# A minibinder against a DUF4433 domain-containing protein

A tryptophan at the very end of the target's chain marked one edge of the binding site, next to a stretch of aliphatic side chains bordered by basic residues and tyrosines. The target was a DUF4433 domain-containing protein from a viral metagenome, possibly a single domain of it, and the binder was a helical minibinder of 75 residues.

Target sequence: MRIKLYHFTSRHHIRGCIKEGLKFGHIPVSIDPPKIIPGYQWLTKNKSFEQEWEKYSSLKYRRNYYQITIIIPKKYQKNLYKWLFFCKNTTNPEIINASKTLNMFGDPHKWYIYRGIVSPDWFVKVNINPEYTKSGRGLRIW

Starting binder sequence: MTLFQKALSLLRAGKKKEAVELIQDVMKENGLEDSSELISVLKFFKSGSKEEIIRKLKRFVTFLIVEIDDKKEEK

Backbone model:
């Protein structure tokens, strides 16, 4: 199955993404004490730069500056999960509990997680949020 | 035609040197002639299948977008 998925990231993180892929993602499972499950990268079917989780972010920098379009090759799709399906089928009580909060802040039916590294070879294109391009008439790249 | 479309057309026509020259001109126009990331990606243009050539061009364009954006912030 061929599916376009998107990852949104900041100016700070984009270079690591395009050099090494998506590799530092995690499932946040507790705030106090802070606890994460590493090794999972977040993707969405929602191509809009207007992501609900960014709308409620208190961060000083924008995590929706870059959009990365990704197609996961068929042979690696065994590591790709719809988020809500993952939540329904997990026995980990920390994920089950954390998902109740996470699922309040966005479009969880459009979320996917990838277990492992999303290779930069799978990136189809990278775009900048139009809100941050000054003229929109610079170099025509794509 | 966009940069991607121009470079892809040249590569598909077997005009690898012309595609590299186009890319190097764009790098120079944007102050990026010394970018190690872009130079590294260009090294891989001389070999590969049709699919690999398209992938290498996509990778180049991806790095170019980020490098140009970073240059705007240095001013």
């Amino acid at each position: 199955m061929r599916i376009k998925l998107y990852h949104f990231t900041s100016r700070h993180h984009i270079r690591g993404c395009i050099k090494e892929g998506l590799k530092f993602g995690h499932i946040p499972v507790s705030i106090d004490p802070p606890k994460i499950i590493p090794g999972y990268q977040w993707l969405t079917k929602n191509k809009s730069f207007e992501q609900e989780w960014e709308k409620y972010s208190s961060l000083k920098y924008r995590r929706n500056y870059y959009q990365i379009t990704i197609i996961i090759p068929k042979k690696y799709q065994k590591n790709l999960y719809k988020w809500l399906f993952f939540c329904k089928n997990t026995t980990n009580p920390e994920i089950i509990n954390a998902s109740k909060t996470l699922n309040m802040f966005g479009d969880p039916h459009k979320w996917y997680i990838y277990r492992g590294i999303v290779s930069p070879d799978w990136f189809v294109k990278v775009n900048i949020n139009p809100e941050y391009t000054k003229s929109g008439r610079g170099l025509r790249i794509w | 035609m966009t940069l991607f479309q121009k470079a892809l057309s040249l590569l598909r026509a077997g005009k690898k040197k012309e595609a590299v020259e186009l890319i190097q001109d764009v790098m120079k126009e944007n102050g990026l002639e010394d970018s190690s990331e872009l130079i590294s990606v260009l090294k891989f243009f001389k070999s590969g299948s049709k699919e690999e050539i398209i992938r290498k061009l996509k990778r180049f364009v991806t790095f170019l977008i980020v490098e140009i954006d970073d240059k705007k912030e240095e001013k």

All structures and outcomes described here were computed, and none was checked by experiment.

In the starting model, the binder's helix 4 lay across target I18, V126 and I128, while binder L3 and F4 made backbone hydrogen bonds to the target's tail at R140 and I141. Acidic side chains of the binder paired with target R11, R15 and K19. Each mutant was made from the best design so far and compared with it.

## Helix 4 and the target's C-terminal tail

The binder replacement L64W caused a large predicted loss of affinity. L64 had no steady contact with the target, and the mutant could not be placed reliably. The bulky indole may have disturbed the packing of helix 4, though the contacts did not establish this. Leucine stayed.

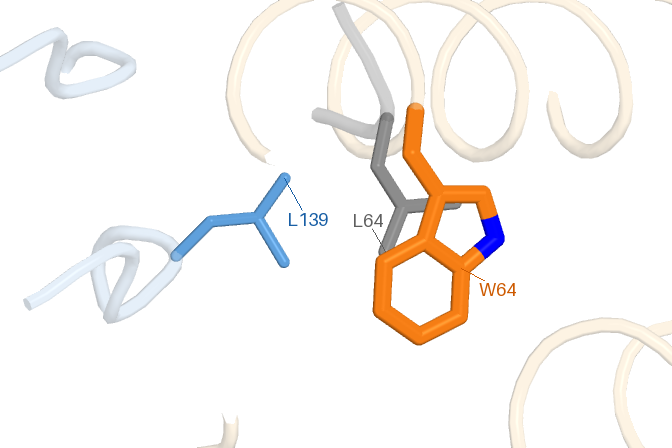
Binder L64W near target L139, with the old side chain in gray, the new one in orange and the target in blue. In every panel, a dashed line is a polar contact in that particular model; some don't hold up in repeat predictions, and the text doesn't count them.

With V61L, predicted affinity was higher, and this mutant became the best design so far. Valine had touched only target W142, whereas leucine reached both I141 and W142, probably because its extra carbon extended it further along the hydrophobic tail. Nearby, binder L64 picked up target I141, and binder I65 exchanged its contact with target W142 for one with V126.

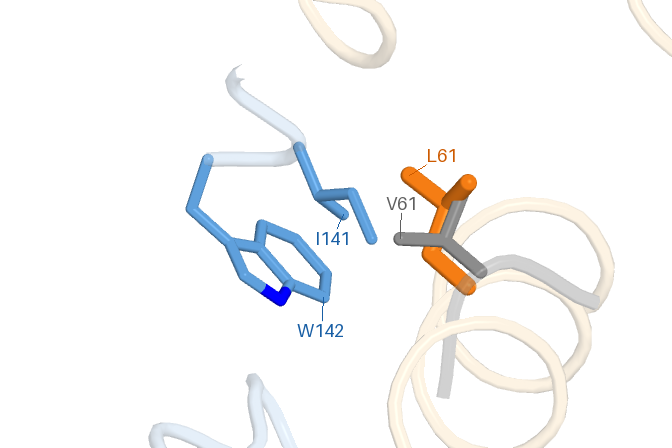
Binder V61L with target I141 and W142.

T62A improved the modelled interface and was carried forward. Threonine had rested against target K125 and V126, while alanine sat against I18 and V126. A small side chain without a hydroxyl plausibly suited this nonpolar spot. Binder I65 regained target W142 and left V126, and the binder lost the L64 contact with target I141 and a salt bridge from R55 to target D121.

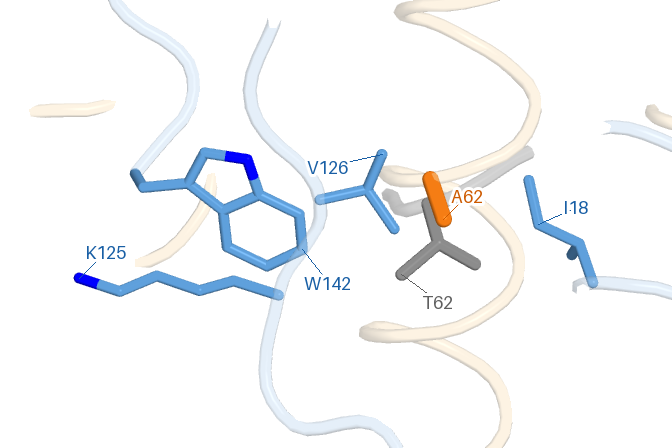
Binder T62A with target I18, K125, V126 and W142.

L3I left predicted affinity about the same and was not kept. Both isomers touched target I141 and made the backbone hydrogen bond to R140, which does not require a particular side chain. Isoleucine added a contact with target L139, but binder V26 lost its own, and binder R59 lost its hydrogen bonds to the target backbone.

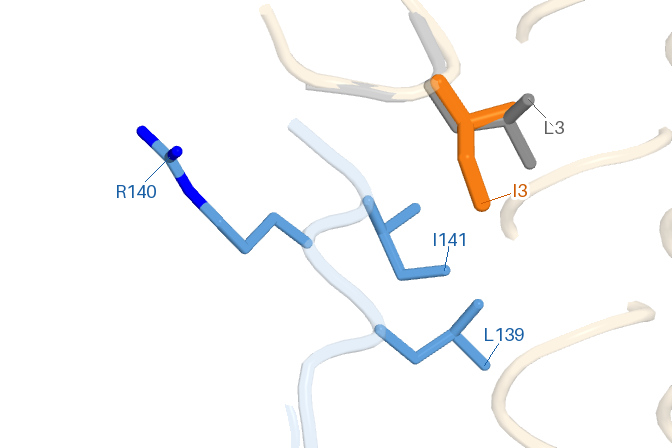
Binder L3I with target L139, R140 and I141.

The I65T mutant was expected to be a much weaker binder and was discarded. Isoleucine had nestled among target I128, I141 and W142. Threonine kept I128 and formed a hydrogen bond to W142, but no longer packed against I141 or W142. The polar bond was apparently a poor substitute for hydrophobic contact.

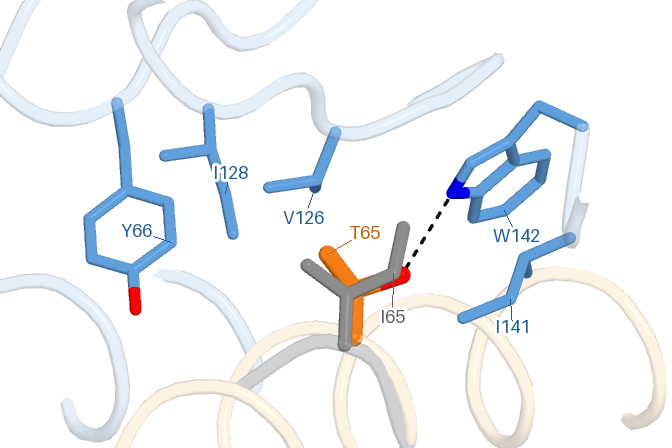
Binder I65T with target Y66, V126, I128, I141 and W142.

## Along helix 4 and out to helix 2

K56A made no appreciable difference to the modelled interface, so lysine remained. Neither side chain contacted the target steadily, which fitted the neutral result, although binder L64 again touched target I141.

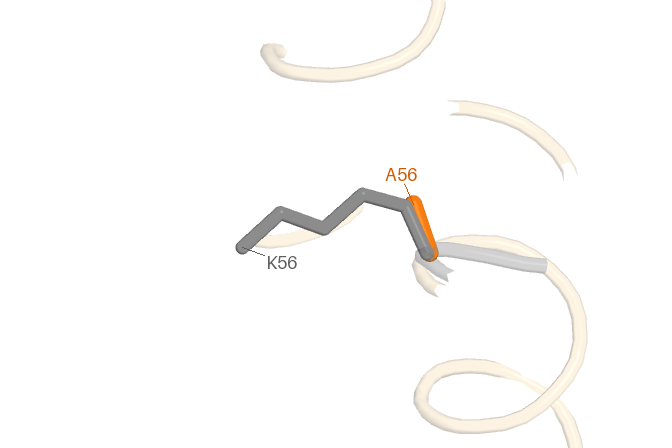
Binder K56A, with no target residue close enough to be drawn.

Together, R55K, I65T and E73M lowered predicted affinity, and none was retained. Lysine lay against target D121 as arginine had, and methionine reached target R11 where glutamate had made no steady contact. Threonine again traded packing on the target's tail for a hydrogen bond, and binder E37 lost its salt bridge to target K19. I65T was the likely cause, given its effect alone. The loss was smaller this time, but neither companion could be credited individually.

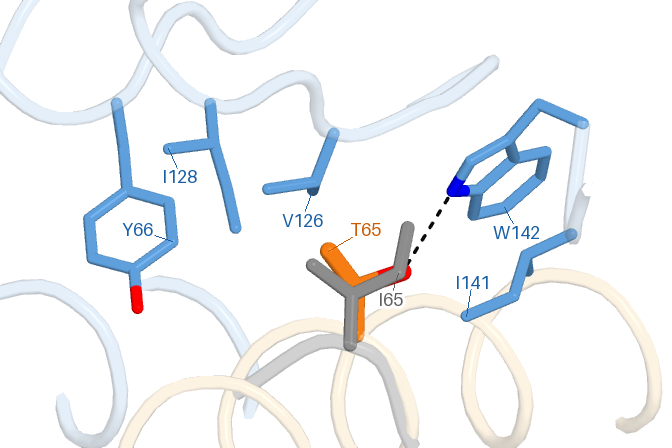
Binder I65T from the triple mutant, with target Y66, V126, I128, I141 and W142.

The modelled interface deteriorated sharply with F63G, which was dropped. The phenyl ring had covered target I18 and K19, whereas glycine only grazed I18, and binder E37 lost its salt bridges to target R15 and K19. Removing the ring probably uncovered hydrophobic surface, and glycine may also have loosened the helix.

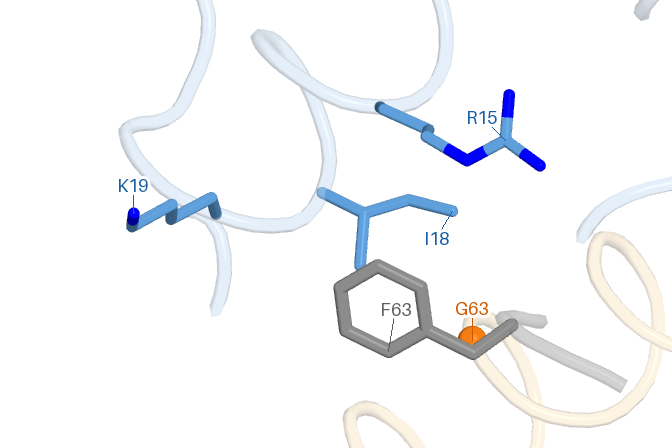
Binder F63G with target R15, I18 and K19.

Combining L3I, N30Q and I65T gave a large predicted loss, leaving the best design so far unchanged. Beforehand, binder L3 and I65 had both held the target's tail, and N30 had just brushed target L139. The mutant had no dependable bound position from which to read new contacts. I65T was again the main suspect, although N30Q was never tested alone.

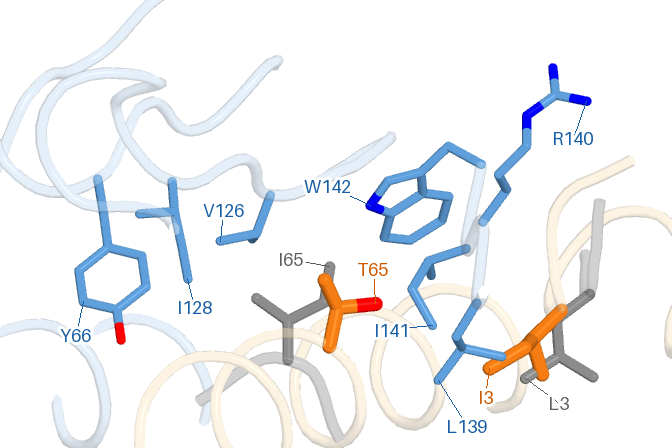
Binder I65T and L3I laid onto the earlier design's pose, with target residues including I128, L139, R140, I141 and W142.

I23A brought a predicted gain and joined V61L and T62A in the best design so far. This helix 2 position had no steady target contact before or after. Elsewhere, binder R59 lost its hydrogen bonds to the backbone of target I18 and K19, and binder I65 lost target I128. The contacts did not explain the gain, which may have come from altered packing within the binder.

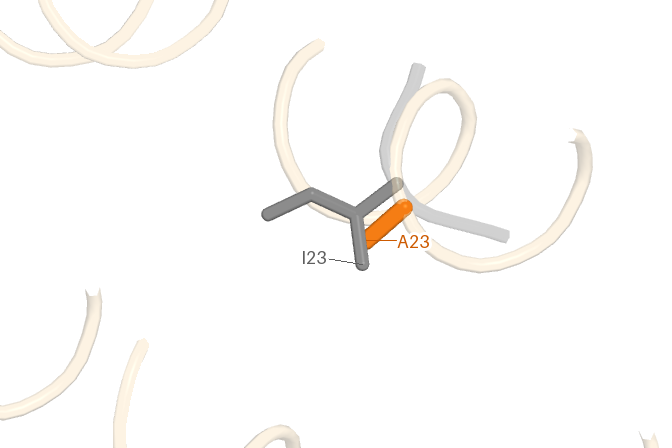
Binder I23A, with no target residue near enough to be shown.

## The target's basic patch and its neighbours

Predicted affinity held roughly level with F63Y, and phenylalanine was retained. Tyrosine kept the contact with target I18 but not K19, and binder E37 also lost its contacts with K19. Set beside the glycine result, this suggested that a ring over I18 mattered more than engaging K19.

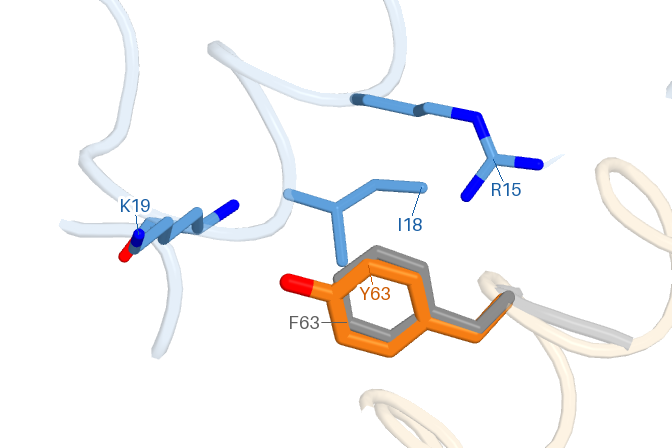
Binder F63Y with target R15, I18 and K19.

For D69K, predicted affinity was far lower, and the mutant was set aside. Aspartate had formed a salt bridge with target R11, hydrogen-bonded to target Y65 and Y66, and packed against Y65 and I128. With lysine, no trustworthy complex emerged. A long, positive side chain may have been repelled by R11 and fitted poorly against the tyrosines.

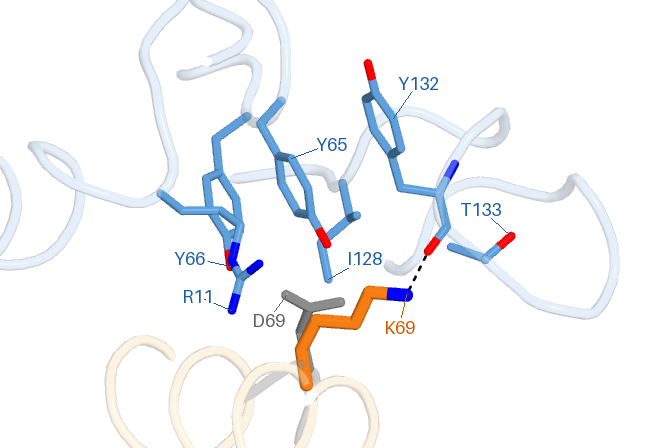
Binder D69K with target R11, Y65, Y66, I128, Y132 and T133.

E37W was expected to give a weaker binder and was not adopted. Glutamate had paired with both target R15 and K19, while tryptophan merely leaned on K19. Restored contacts from binder R59 to target I18 and from binder I65 to target I128 did not compensate. Since F63Y had shed the K19 salt bridge without evident cost, the one to R15 was probably the more valuable.

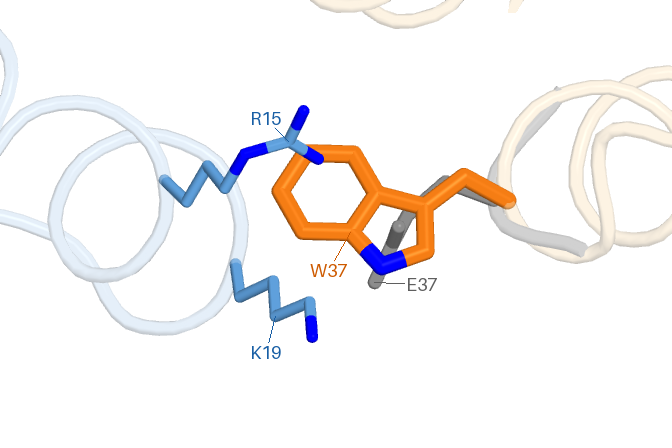
Binder E37W with target R15 and K19.

A large predicted loss followed I65F, so isoleucine stayed. It had packed against target I141 and W142, and the phenylalanine mutant could not be positioned with confidence. The ring was presumably too large or the wrong shape for a site where threonine had seemed too small and polar.

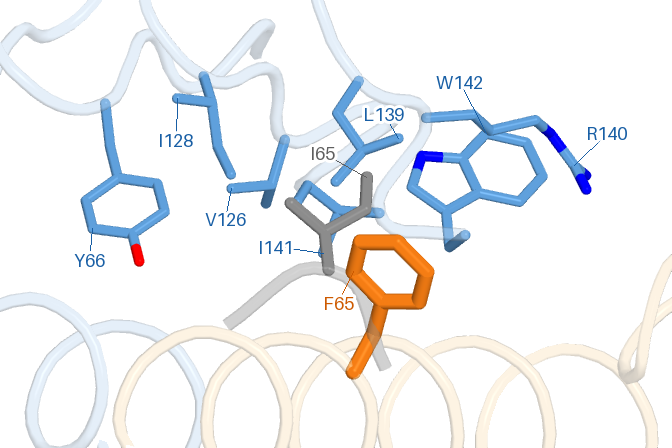
Binder I65F with target residues including Y66, V126, I128, I141 and W142.

## Helix 4 beside target R11 and the tyrosines

E67A, D69H and E73M jointly raised predicted affinity, and all were carried forward. Alanine gave up the glutamate's salt bridge to target R15 and barely reached that residue. Histidine lost the aspartate's bonds to target R11 and Y66, kept the hydrogen bond to Y65 and the packing on Y65 and I128, and added Y132. Methionine lay against target R11, as glutamate had in the preceding design.

Binder E37 and F63 also gained packing on target R15, while E37 let go of target K19. The added packing may have outweighed the lost salt bridges, but no single replacement could be given the credit.

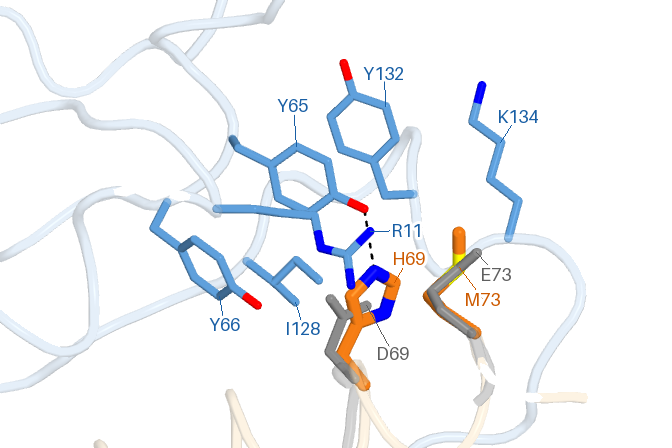
Binder D69H and E73M with target R11, Y65, Y66, I128, Y132 and K134.

With M73W, the modelled interface deteriorated, and methionine was kept. It had rested on target R11, whereas tryptophan found no steady partner. A flexible chain could probably follow the arginine's side chain more easily than a rigid indole.

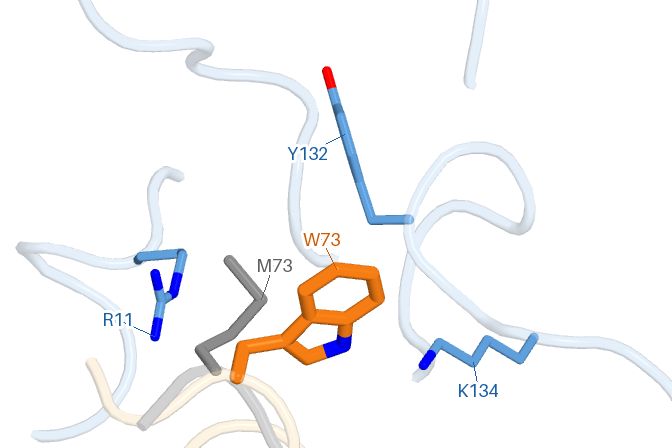
Binder M73W with target R11, Y132 and K134.

## The whole interface

The best design overall carried I23A, V61L, T62A, E67A, D69H and E73M. Its interface was modelled with confidence, and its predicted affinity was far higher than that of the starting design.

Final binder sequence: MTLFQKALSLLRAGKKKEAVELAQDVMKENGLEDSSELISVLKFFKSGSKEEIIRKLKRFLAFLIVAIHDKKMEK

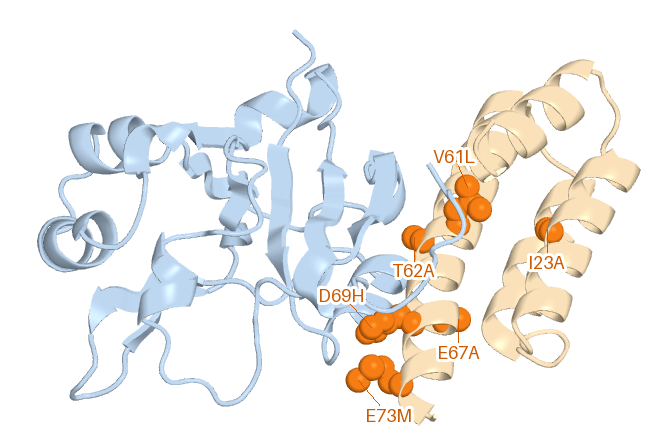
The final complex, with the target in pale blue, the binder in pale orange and the side chains that differ from the start as orange spheres.

The predictions favored a closely fitted hydrophobic face on binder helix 4: leucine at 61 and isoleucine at 65 against target I141 and W142, alanine at 62 against target I18 and V126, and an aromatic ring at 63 over I18. Binder positions 3 and 4 held the target's tail through backbone hydrogen bonds, with leucine and isoleucine about equal at 3.

Around that face, the favored design kept binder E37 paired with target R15, and binder D70, which was never varied, paired with R11 and R15. Alanine at 67, histidine at 69 against the target's tyrosines and methionine at 73 were favored as a set, and alanine at 23 helped without steadily touching the target. The predictions argued against threonine or phenylalanine at binder position 65, glycine at 63, lysine at 69, and tryptophan at 37, 64 or 73.